A tyrosine on one of the target's helices offers a binder both an aromatic face and a hydroxyl, with a methionine, an aspartate and a loop leucine nearby. The target is a DUF306 domain-containing protein from Roseibium sp. TrichSKD4, and the binder is a 64-residue helical minibinder. Nothing here rests on binding measurements: every structure and outcome is predicted.

Target sequence: MAQAEGYWQQIRIYKMTNRFLKWGAFSLSALALSVAVSLPQVRANGTAPVVLVGTWKAEEIAGEPVNAKVQSTLGIKHDGQVSGSGGCNNILGQMEGDRDTVSFGPLATTKKLCPDDVMKQEYAFLSALNEARSYTANKTTLELVDGSGNLLAKLVRQ

Starting binder: QPPFDKFGFLLYFLENFVEQVKKGGSKDELDKYANIIEKYMGKFTPEEKKKFEKEAEKIIKENQ

This is the structural model for those sequences.
């Protein structure tokens, strides 16, 4: 039973890689290393700027409107803890910031798979969070900006 | 505005795909997602394909 399913999984991965590697030197060892990776506990080391605290929903990422049916959200707690969703997967992490700077630390995600249009928005959102270096915010809107001054995302407070 | 990062996206997609393979997801669904990966790889230059395949092999090996 497990042998037959392992065989099918191996064939699918191998077929995918071998279509693009003619002689496919990849030798699949039957040893599956199942590492149970717990999401690391995020330790907040400071406080978030008060204007950033709350829940935000992306409306625009990298200059493009989001798919309104796909919820890309960002929650920021007073202690700098970050939670939310990219659209498919949950995110957890931390942020540091001051009056005009922001940095999202390493973001942990769940590993669900959704259709590619959802996954594209999710990846774009995670990339925007990772690249963010400064922000403009008020009670209703948040704009994330990279280190070169390019707008990464526009979000609205929920 | 920089263009969409197709390379980084496809590595992210592959990581999640490999996790679903490990969990024993639906064969029809997994086959559909494998075809999507091939579709995006078809848009790569030969150099990007080689680089992606090398990184993909690392991801697959580390999850075997």
């Amino acid at each position: 039973m497990a042998q037959a399913e392992g065989y099918w999984q191996q064939i699918r991965i191998y077929k995918m890689t071998n279509r693009f590697l003619k002689w496919g030197a990849f030798s699949l060892s039957a040893l599956a290393l199942s590492v149970a990776v717990s999401l690391p506990q995020v330790r907040a080391n400071g406080t978030a700027p008060v204007v950033l605290v709350g829940t935000w929903k992306a409306e625009e990422i990298a200059g493009e409107p989001v798919n309104a049916k796909v919820q890309s959200t960002l929650g920021i707690k007073h202690d700098g803890q970050v939670s939310g969703s990219g659209g498919c997967n949950n995110i957890l992490g931390q942020m540091e910031g001051d009056r005009d700077t922001v940095s999202f630390g390493p973001l942990a995600t769940t590993k669900k798979l959704c259709p590619d249009d959802v996954m594209k928005q999710e990846y774009a959102f995670l990339s925007a969070l990772n690249e963010a270096r400064s922000y403009t915010a008020n009670k209703t809107t948040l704009e994330l900006v990279d280190g070169s001054g390019n707008l990464l995302a526009k979000l609205v407070r929920q | 505005q920089p263009p969409f990062d197709k390379f980084g996206f496809l590595l992210y997609f592959l990581e999640n795909f490999v996790e679903q393979v490990k969990k024993g997801g639906s064969k029809d669904e997994l086959d559909k997602y494998a075809n999507i990966i091939e579709k995006y790889m078809g848009k790569f230059t030969p150099e990007e394909k080689k680089k992606f395949e090398k990184e993909a092999e690392k991801i697959i090996k580390e999850n075997q």

The binder's N-terminal loop meets target K120 and Y123, helix 1 runs from there past M119 to K111 and L113, and helix 2 covers C114 and D116. Each candidate is compared with the parent sequence, meaning the best design so far. Substitutions are always in the binder.

The first candidate combines F17Y, E19V and E53I. In helix 1, F17 rests on target L113 and E19 on K111, while E53 in helix 3 has no lasting contact. If the binder undergoes these substitutions, the complex is predicted to form more readily, so this becomes the parent sequence. Y17 and V19 keep the same partners, I53 still has none, and a shifted pose brings binder Q1 against target A62. Valine may suit the hydrocarbon stem of K111, but no substitution can be credited separately.

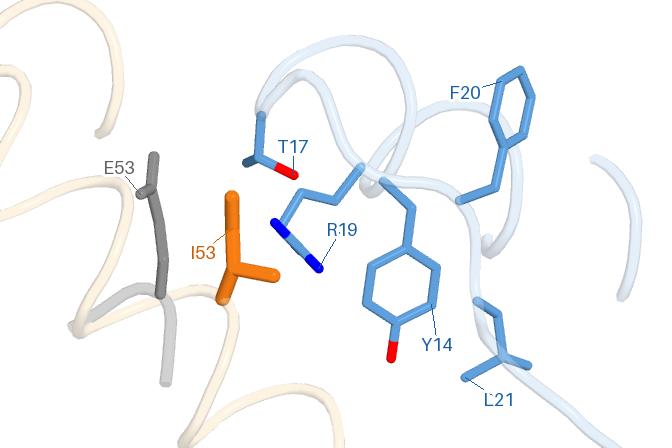
E53I near target Y14, R19 and F20, with the old side chain gray, the new one orange and target residues blue. In every panel, a dashed line is a polar contact in that particular model; the description keeps to bonds found in a majority of the models.

Next come E38Q and N63Y. In the parent sequence, E38 of helix 2 forms a salt bridge with target R12, and N63 in helix 3 is free of the target. Provided both are present, the predicted hold loosens sharply. No reliable pose emerges. Losing the charge pair may contribute, though N63Y could matter too.

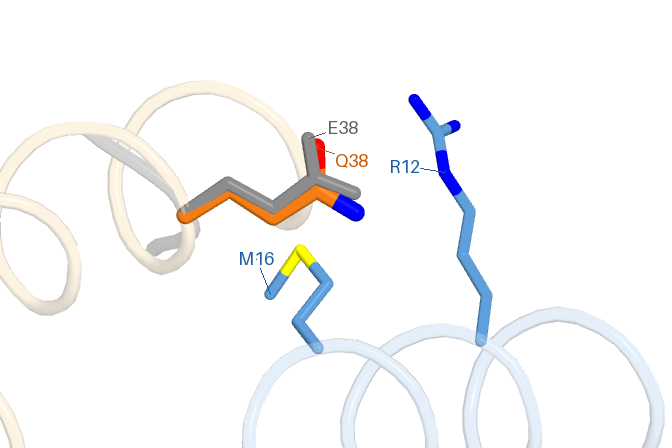
E38Q overlaid on the parent pose, with target R12 and M16.

P3L and V21K change an N-terminal loop residue and a helix 1 residue, neither in regular contact with the target. Following them, the complex shows impaired predicted binding. L3 reaches target A62, A128 and L152, and K21 meets T17 and N18, but the binder shifts and its F4 and D5 lose their packing and hydrogen bond to target Y123. The new contacts apparently fail to repay that loss.

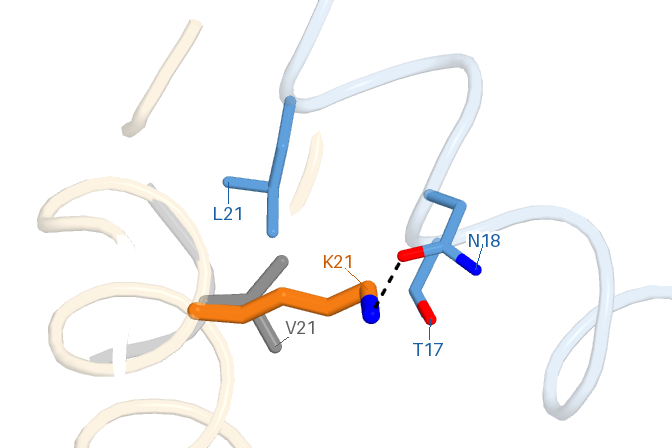
V21K near target T17, N18 and L21, with the old binder overlaid on the new pose.

D5T alters the loop aspartate that hydrogen-bonds to and lies against target Y123, while E38Q removes the charge facing R12. Applied together, they yield a looser binder in the model. T5 only grazes Y123, and Q38 hydrogen-bonds to R12 and touches target W8. Threonine probably cannot reproduce the carboxylate's hydrogen bond, although the weakened R12 pairing is also a suspect.

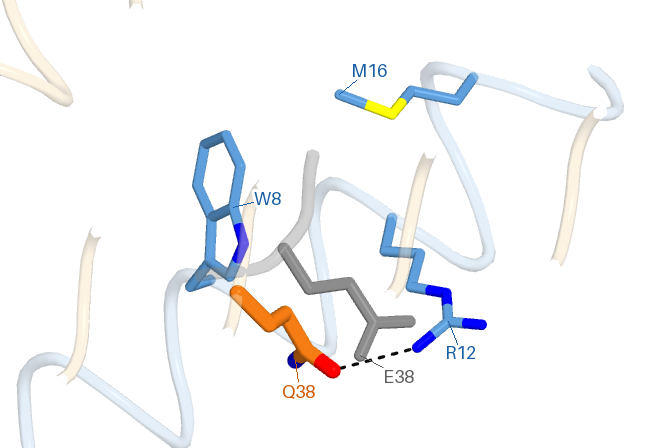
E38Q with target W8, R12 and M16.

Now take F9Y, K27L and E38Y. F9 in helix 1 nestles among target D116, M119, K120 and Y123, K27 in helix 2 has no partner, and E38 pairs with R12. With these substitutions, the complex is expected to form far less readily. The model cannot place the binder reliably, which leaves the cause open.

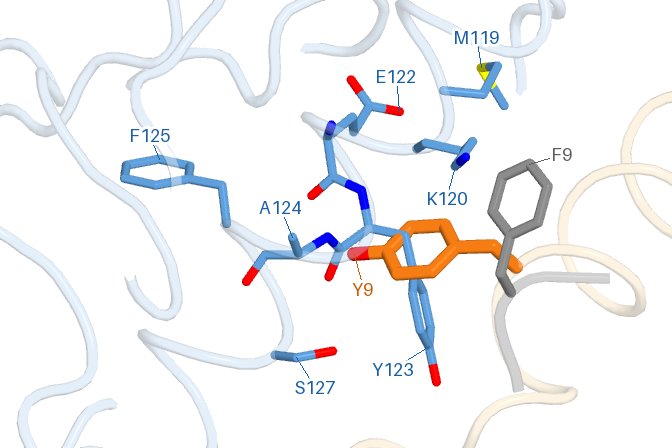
F9Y overlaid on the parent pose, with target M119, K120 and Y123.

F4H changes the loop ring lying on target K120 and Y123, and I60L changes a helix 3 residue without a stable contact. With both present, the modelled hold slackens greatly. There is no dependable pose. Histidine is smaller and more polar than phenylalanine and may cover that surface poorly.

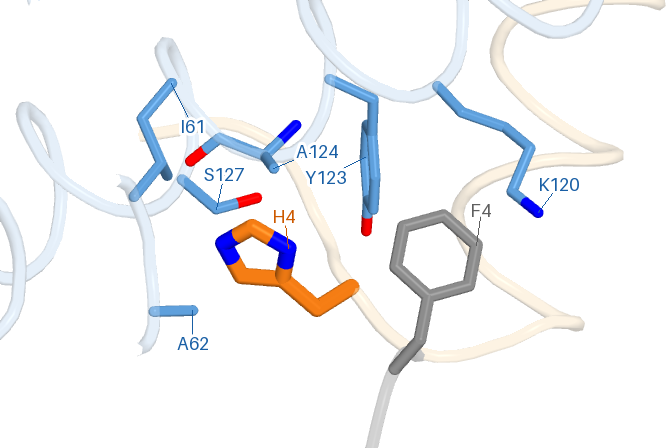
F4H overlaid on the parent pose, with target K120, Y123 and A124.

Another candidate carries D5Y, E38Q and A56M, replacing the hydrogen-bond partner of target Y123, the partner of R12 and a noncontacting helix 3 alanine. Following these, predicted binding is badly impaired. In the shifted pose, Y5 merely brushes target K120 and Y123, binder F4 loses both, and Q38 and M56 have no lasting contacts. A bulky ring at position 5 plausibly dislodges the loop.

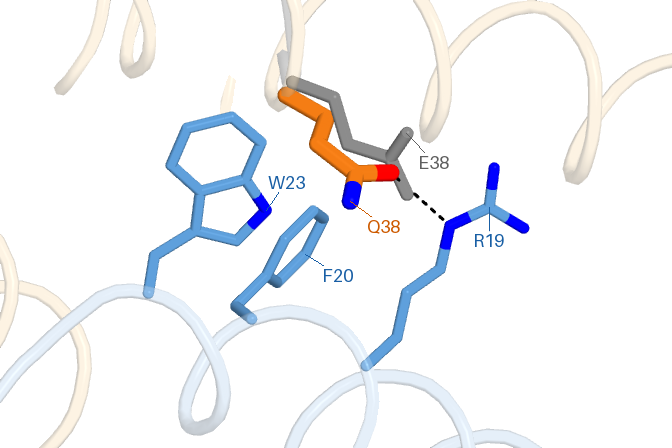
E38Q near target R19, F20 and W23, with the old binder overlaid on the new pose.

N16R, Y17F and E38L involve binder N16, which sits on target K111 and M119, Y17 on L113, and the R12 salt bridge. Together they yield a much looser predicted binder, with no trustworthy pose. F17 was tolerated in the starting design, so suspicion falls more on arginine beside the positive K111, or on the lost charge pair.

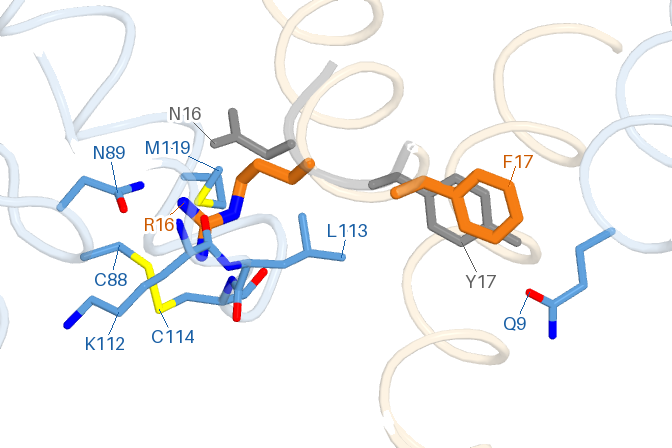
N16R and Y17F overlaid on the parent pose, with target K112, L113 and M119.

Q20K comes with D31S. Q20 in helix 1 hydrogen-bonds to the backbone of target K111, whereas D31 in helix 2 has no steady partner. If the binder takes both, the complex should form much less readily, by prediction. No clear pose results. Lysine lacks the amide's hydrogen-bonding geometry and may be repelled by target K111 and K112.

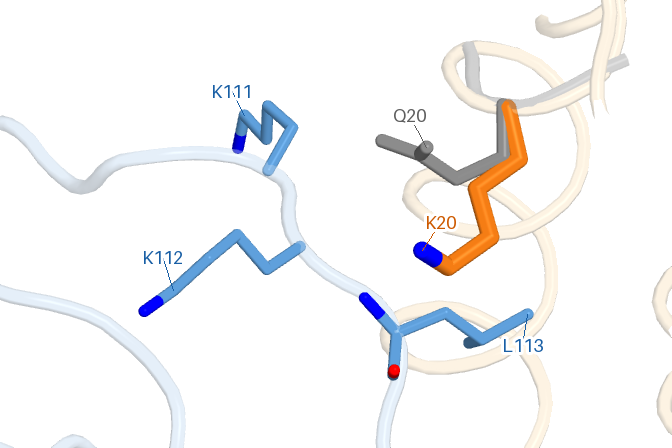
Q20K overlaid on the parent pose, with target K111, K112 and L113.

Q20I changes the same backbone-binding glutamine, alongside L14I and L30T at noncontacting positions in helices 1 and 2. Provided all are present, the computed hold weakens drastically and the placement is uncertain. Isoleucine's side chain cannot hydrogen-bond, and swapping leucines for beta-branched residues may also unsettle the helices.

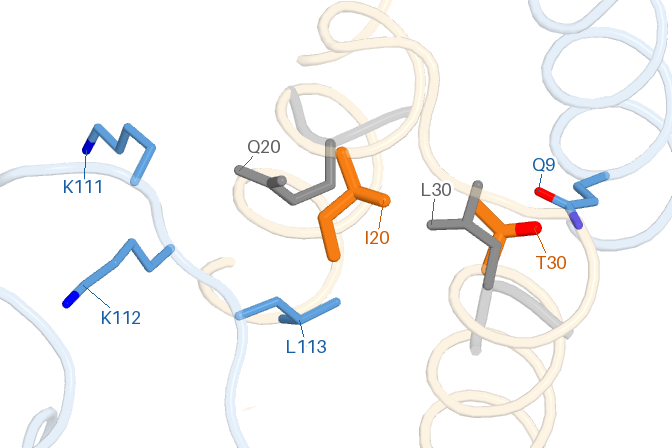
Q20I and L30T overlaid on the parent pose, with target Q9, K111 and L113.

F9M and K27Q replace the ring amid target D116, M119, K120 and Y123 and the unpartnered helix 2 lysine. After these substitutions, modelled binding is severely impaired. M9 keeps K120 and Y123 but loses D116 and M119, and Q27 skims target N18. Binder F13 also slips off target L113, despite gains elsewhere. A flexible methionine probably fills this site less well than a flat ring.

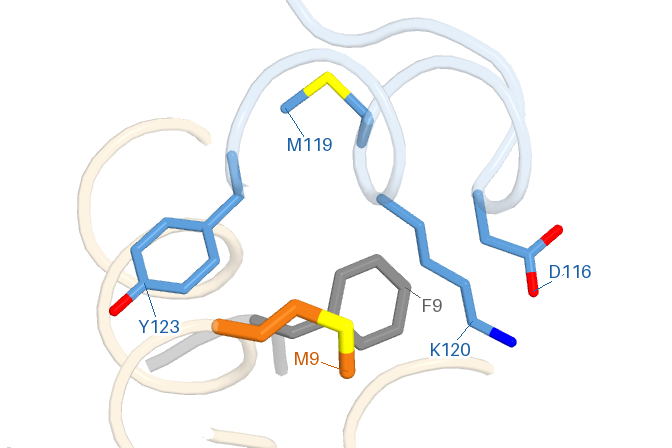
F9M with target D116, M119, K120 and Y123.

Consider Q1N with F13N. Binder Q1 touches target A62, and F13 in helix 1 spans L113, D116 and M119. The pair yields a far weaker predicted binder that finds no settled pose. A small polar amide is likely a poor cover for leucine and methionine.

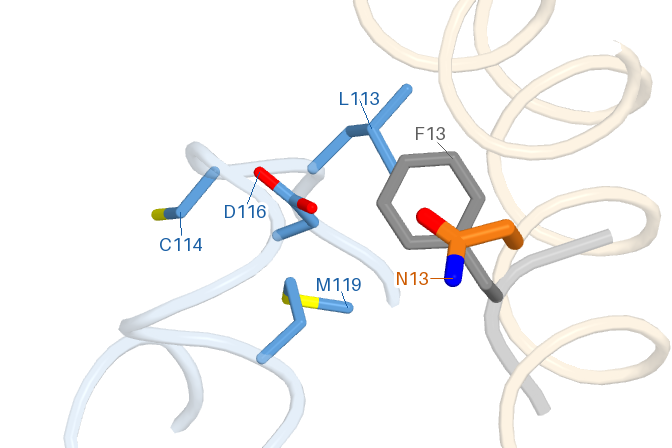
F13N overlaid on the parent pose, with target L113, D116 and M119.

F4I and Y33P replace the ring on target K120 and Y123 and the helix 2 ring on L113 and C114. If both are made, the complex is predicted to form far less readily. No pose is convincing. Aromatic surface is lost at each end of the site, and proline may also break helix 2.

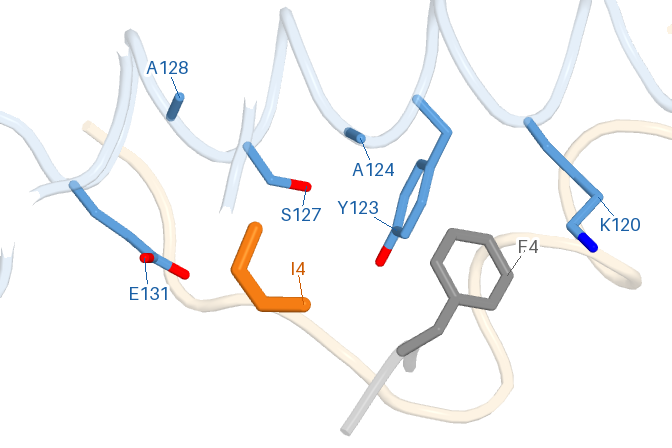
F4I overlaid on the parent pose, with target K120, Y123 and A124.

In V21I, E38D and A56G, only E38 starts with a steady target partner, R12. With these in place, the expected hold loosens dramatically, and the binder's position is unresolved. Aspartate keeps the charge but has less reach, and both it and glycine favor helices less, so the fold itself may suffer.

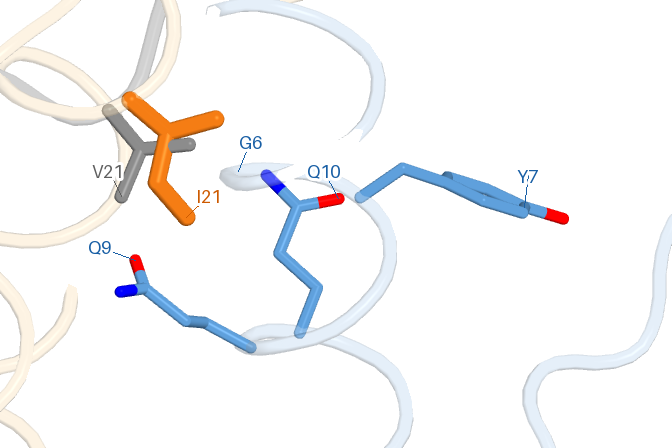
V21I overlaid on the parent pose, with target Y7, Q9 and Q10.

F13N returns, changing the ring over target L113, D116 and M119, now with A56L and I60L at noncontacting helix 3 positions. Following these, predicted binding drops steeply, without a credible pose. The same result with different companions strengthens the case that position 13 needs hydrophobic bulk.

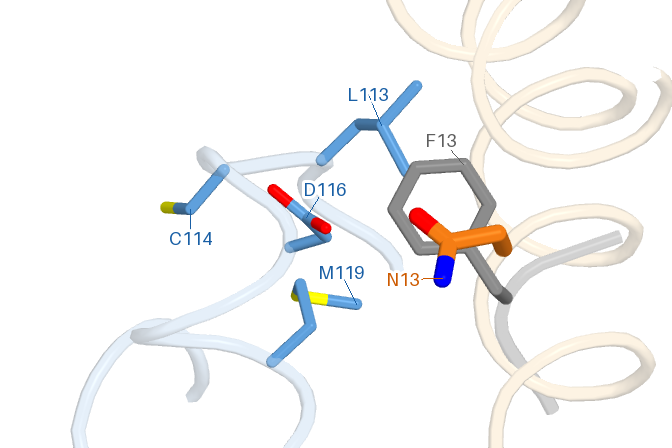
F13N overlaid on the parent pose, with target L113, C114 and M119.

Q1M, F4A and N35W alter the contact with target A62, the ring on K120 and Y123, and a helix 2 asparagine that grazes R12. They yield a much looser binder in the model, with no reliable placement. Removing the ring is a plausible cause, since histidine and isoleucine at position 4 also accompany large losses.

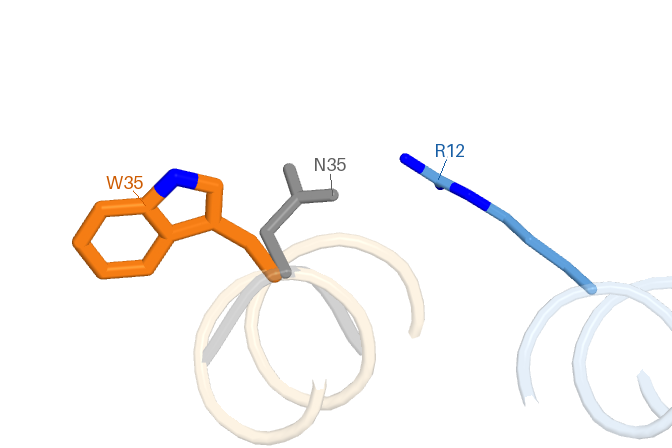
N35W overlaid on the parent pose, with target R12.

F9Y now appears with Y33R and E57D. F9 sits among target D116, M119, K120 and Y123, Y33 covers L113 and C114, and E57 in helix 3 has no partner. With this set, the computed complex forms far less readily and no pose stands out. Arginine may be ill suited to the nonpolar surface under Y33, though its effect is not isolated.

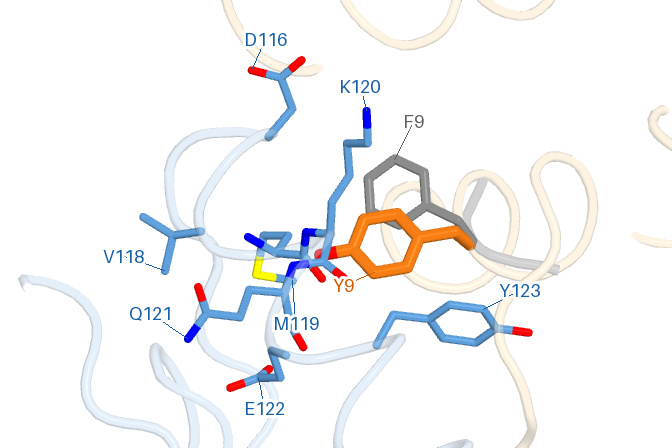
F9Y overlaid on the parent pose, with target D116, M119 and Y123.

F9Y is next paired with Y40H. F9 occupies the same site, and Y40 in helix 2 hydrogen-bonds to target D116 while lying against it and K120. Provided both are present, the predicted hold tightens, and this becomes the parent sequence. Y9 keeps M119, K120 and Y123 and hydrogen-bonds to the side chain and backbone of D116. H40 retains its D116 bond but leaves K120. As the pose shifts, binder N16 and Q20 settle on target L113, and binder Y33 bonds to its backbone.

The smaller histidine may make room for the new hydroxyl. The earlier F9Y candidates could therefore have suffered from keeping Y40, or from their other substitutions.

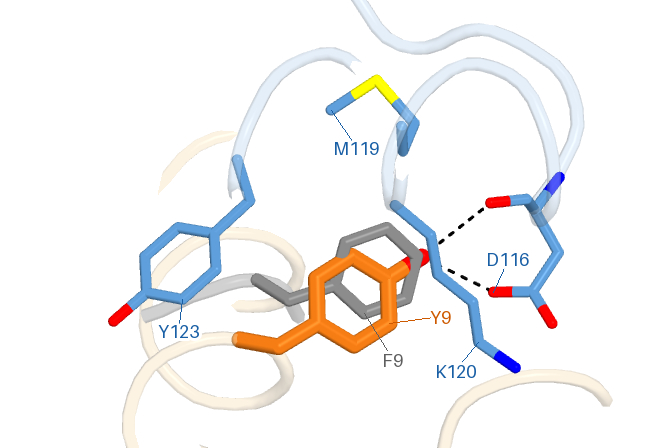
F9Y with target D116, M119, K120 and Y123.

Then come D5S, V21K and E38Q. In the new parent sequence, D5 hydrogen-bonds to target Y123, V21 has no partner and E38 only skims R12. Following these substitutions, predicted binding is impaired. S5 hardly reaches Y123, K21 and Q38 make no lasting contact, and binder I60 leaves target I13. With little left to lose at R12, the missing Y123 hydrogen bond is a reasonable suspect.

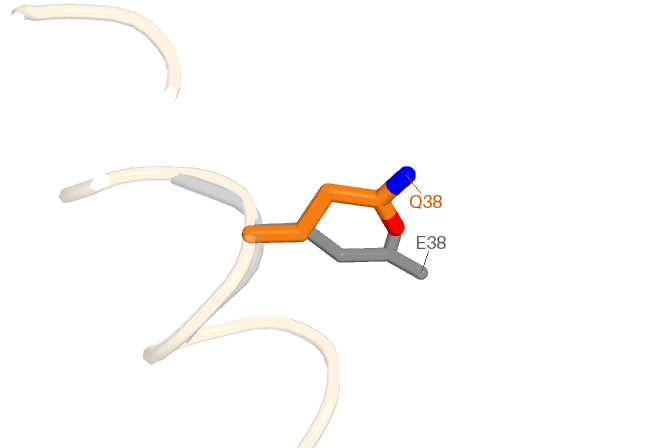
E38Q with the old binder overlaid on the new pose, and no target residue close enough to draw.

The best design overall carries F9Y, F17Y, E19V, Y40H and E53I. It is predicted to bind better than the start, with a confidently modelled interface.

Final binder: QPPFDKFGYLLYFLENYVVQVKKGGSKDELDKYANIIEKHMGKFTPEEKKKFIKEAEKIIKENQ

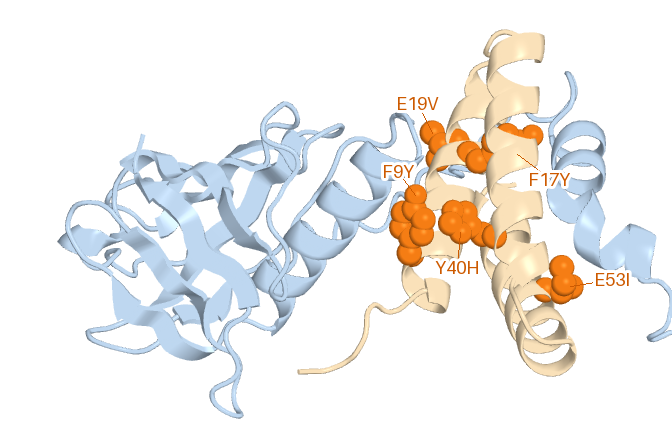
The whole final complex, with the target pale blue, the binder pale orange and side chains that differ from the start as orange spheres.

For this target, the predictions favor aromatic cover from Y123 through M119 to L113, supplied by binder F4, Y9, Y12, F13, Y17 and Y33. They also favor well-placed polar groups around it: binder D5 to target Y123, Y9 and H40 together to D116, Q20 to the K111 backbone, and the untested Y12 and E15 to E122 and K111. Glutamate is the safer choice at position 38, since every candidate replacing it does worse, although its contact with target R12 is faint in the final design.

The predictions argue against giving up the rings at binder positions 4, 9, 13 and 33, adding positive charge near target K111, putting proline or glycine in the helices, and gaining peripheral contacts at the expense of target Y123. Because every candidate combines substitutions, these preferences for individual positions remain inferences.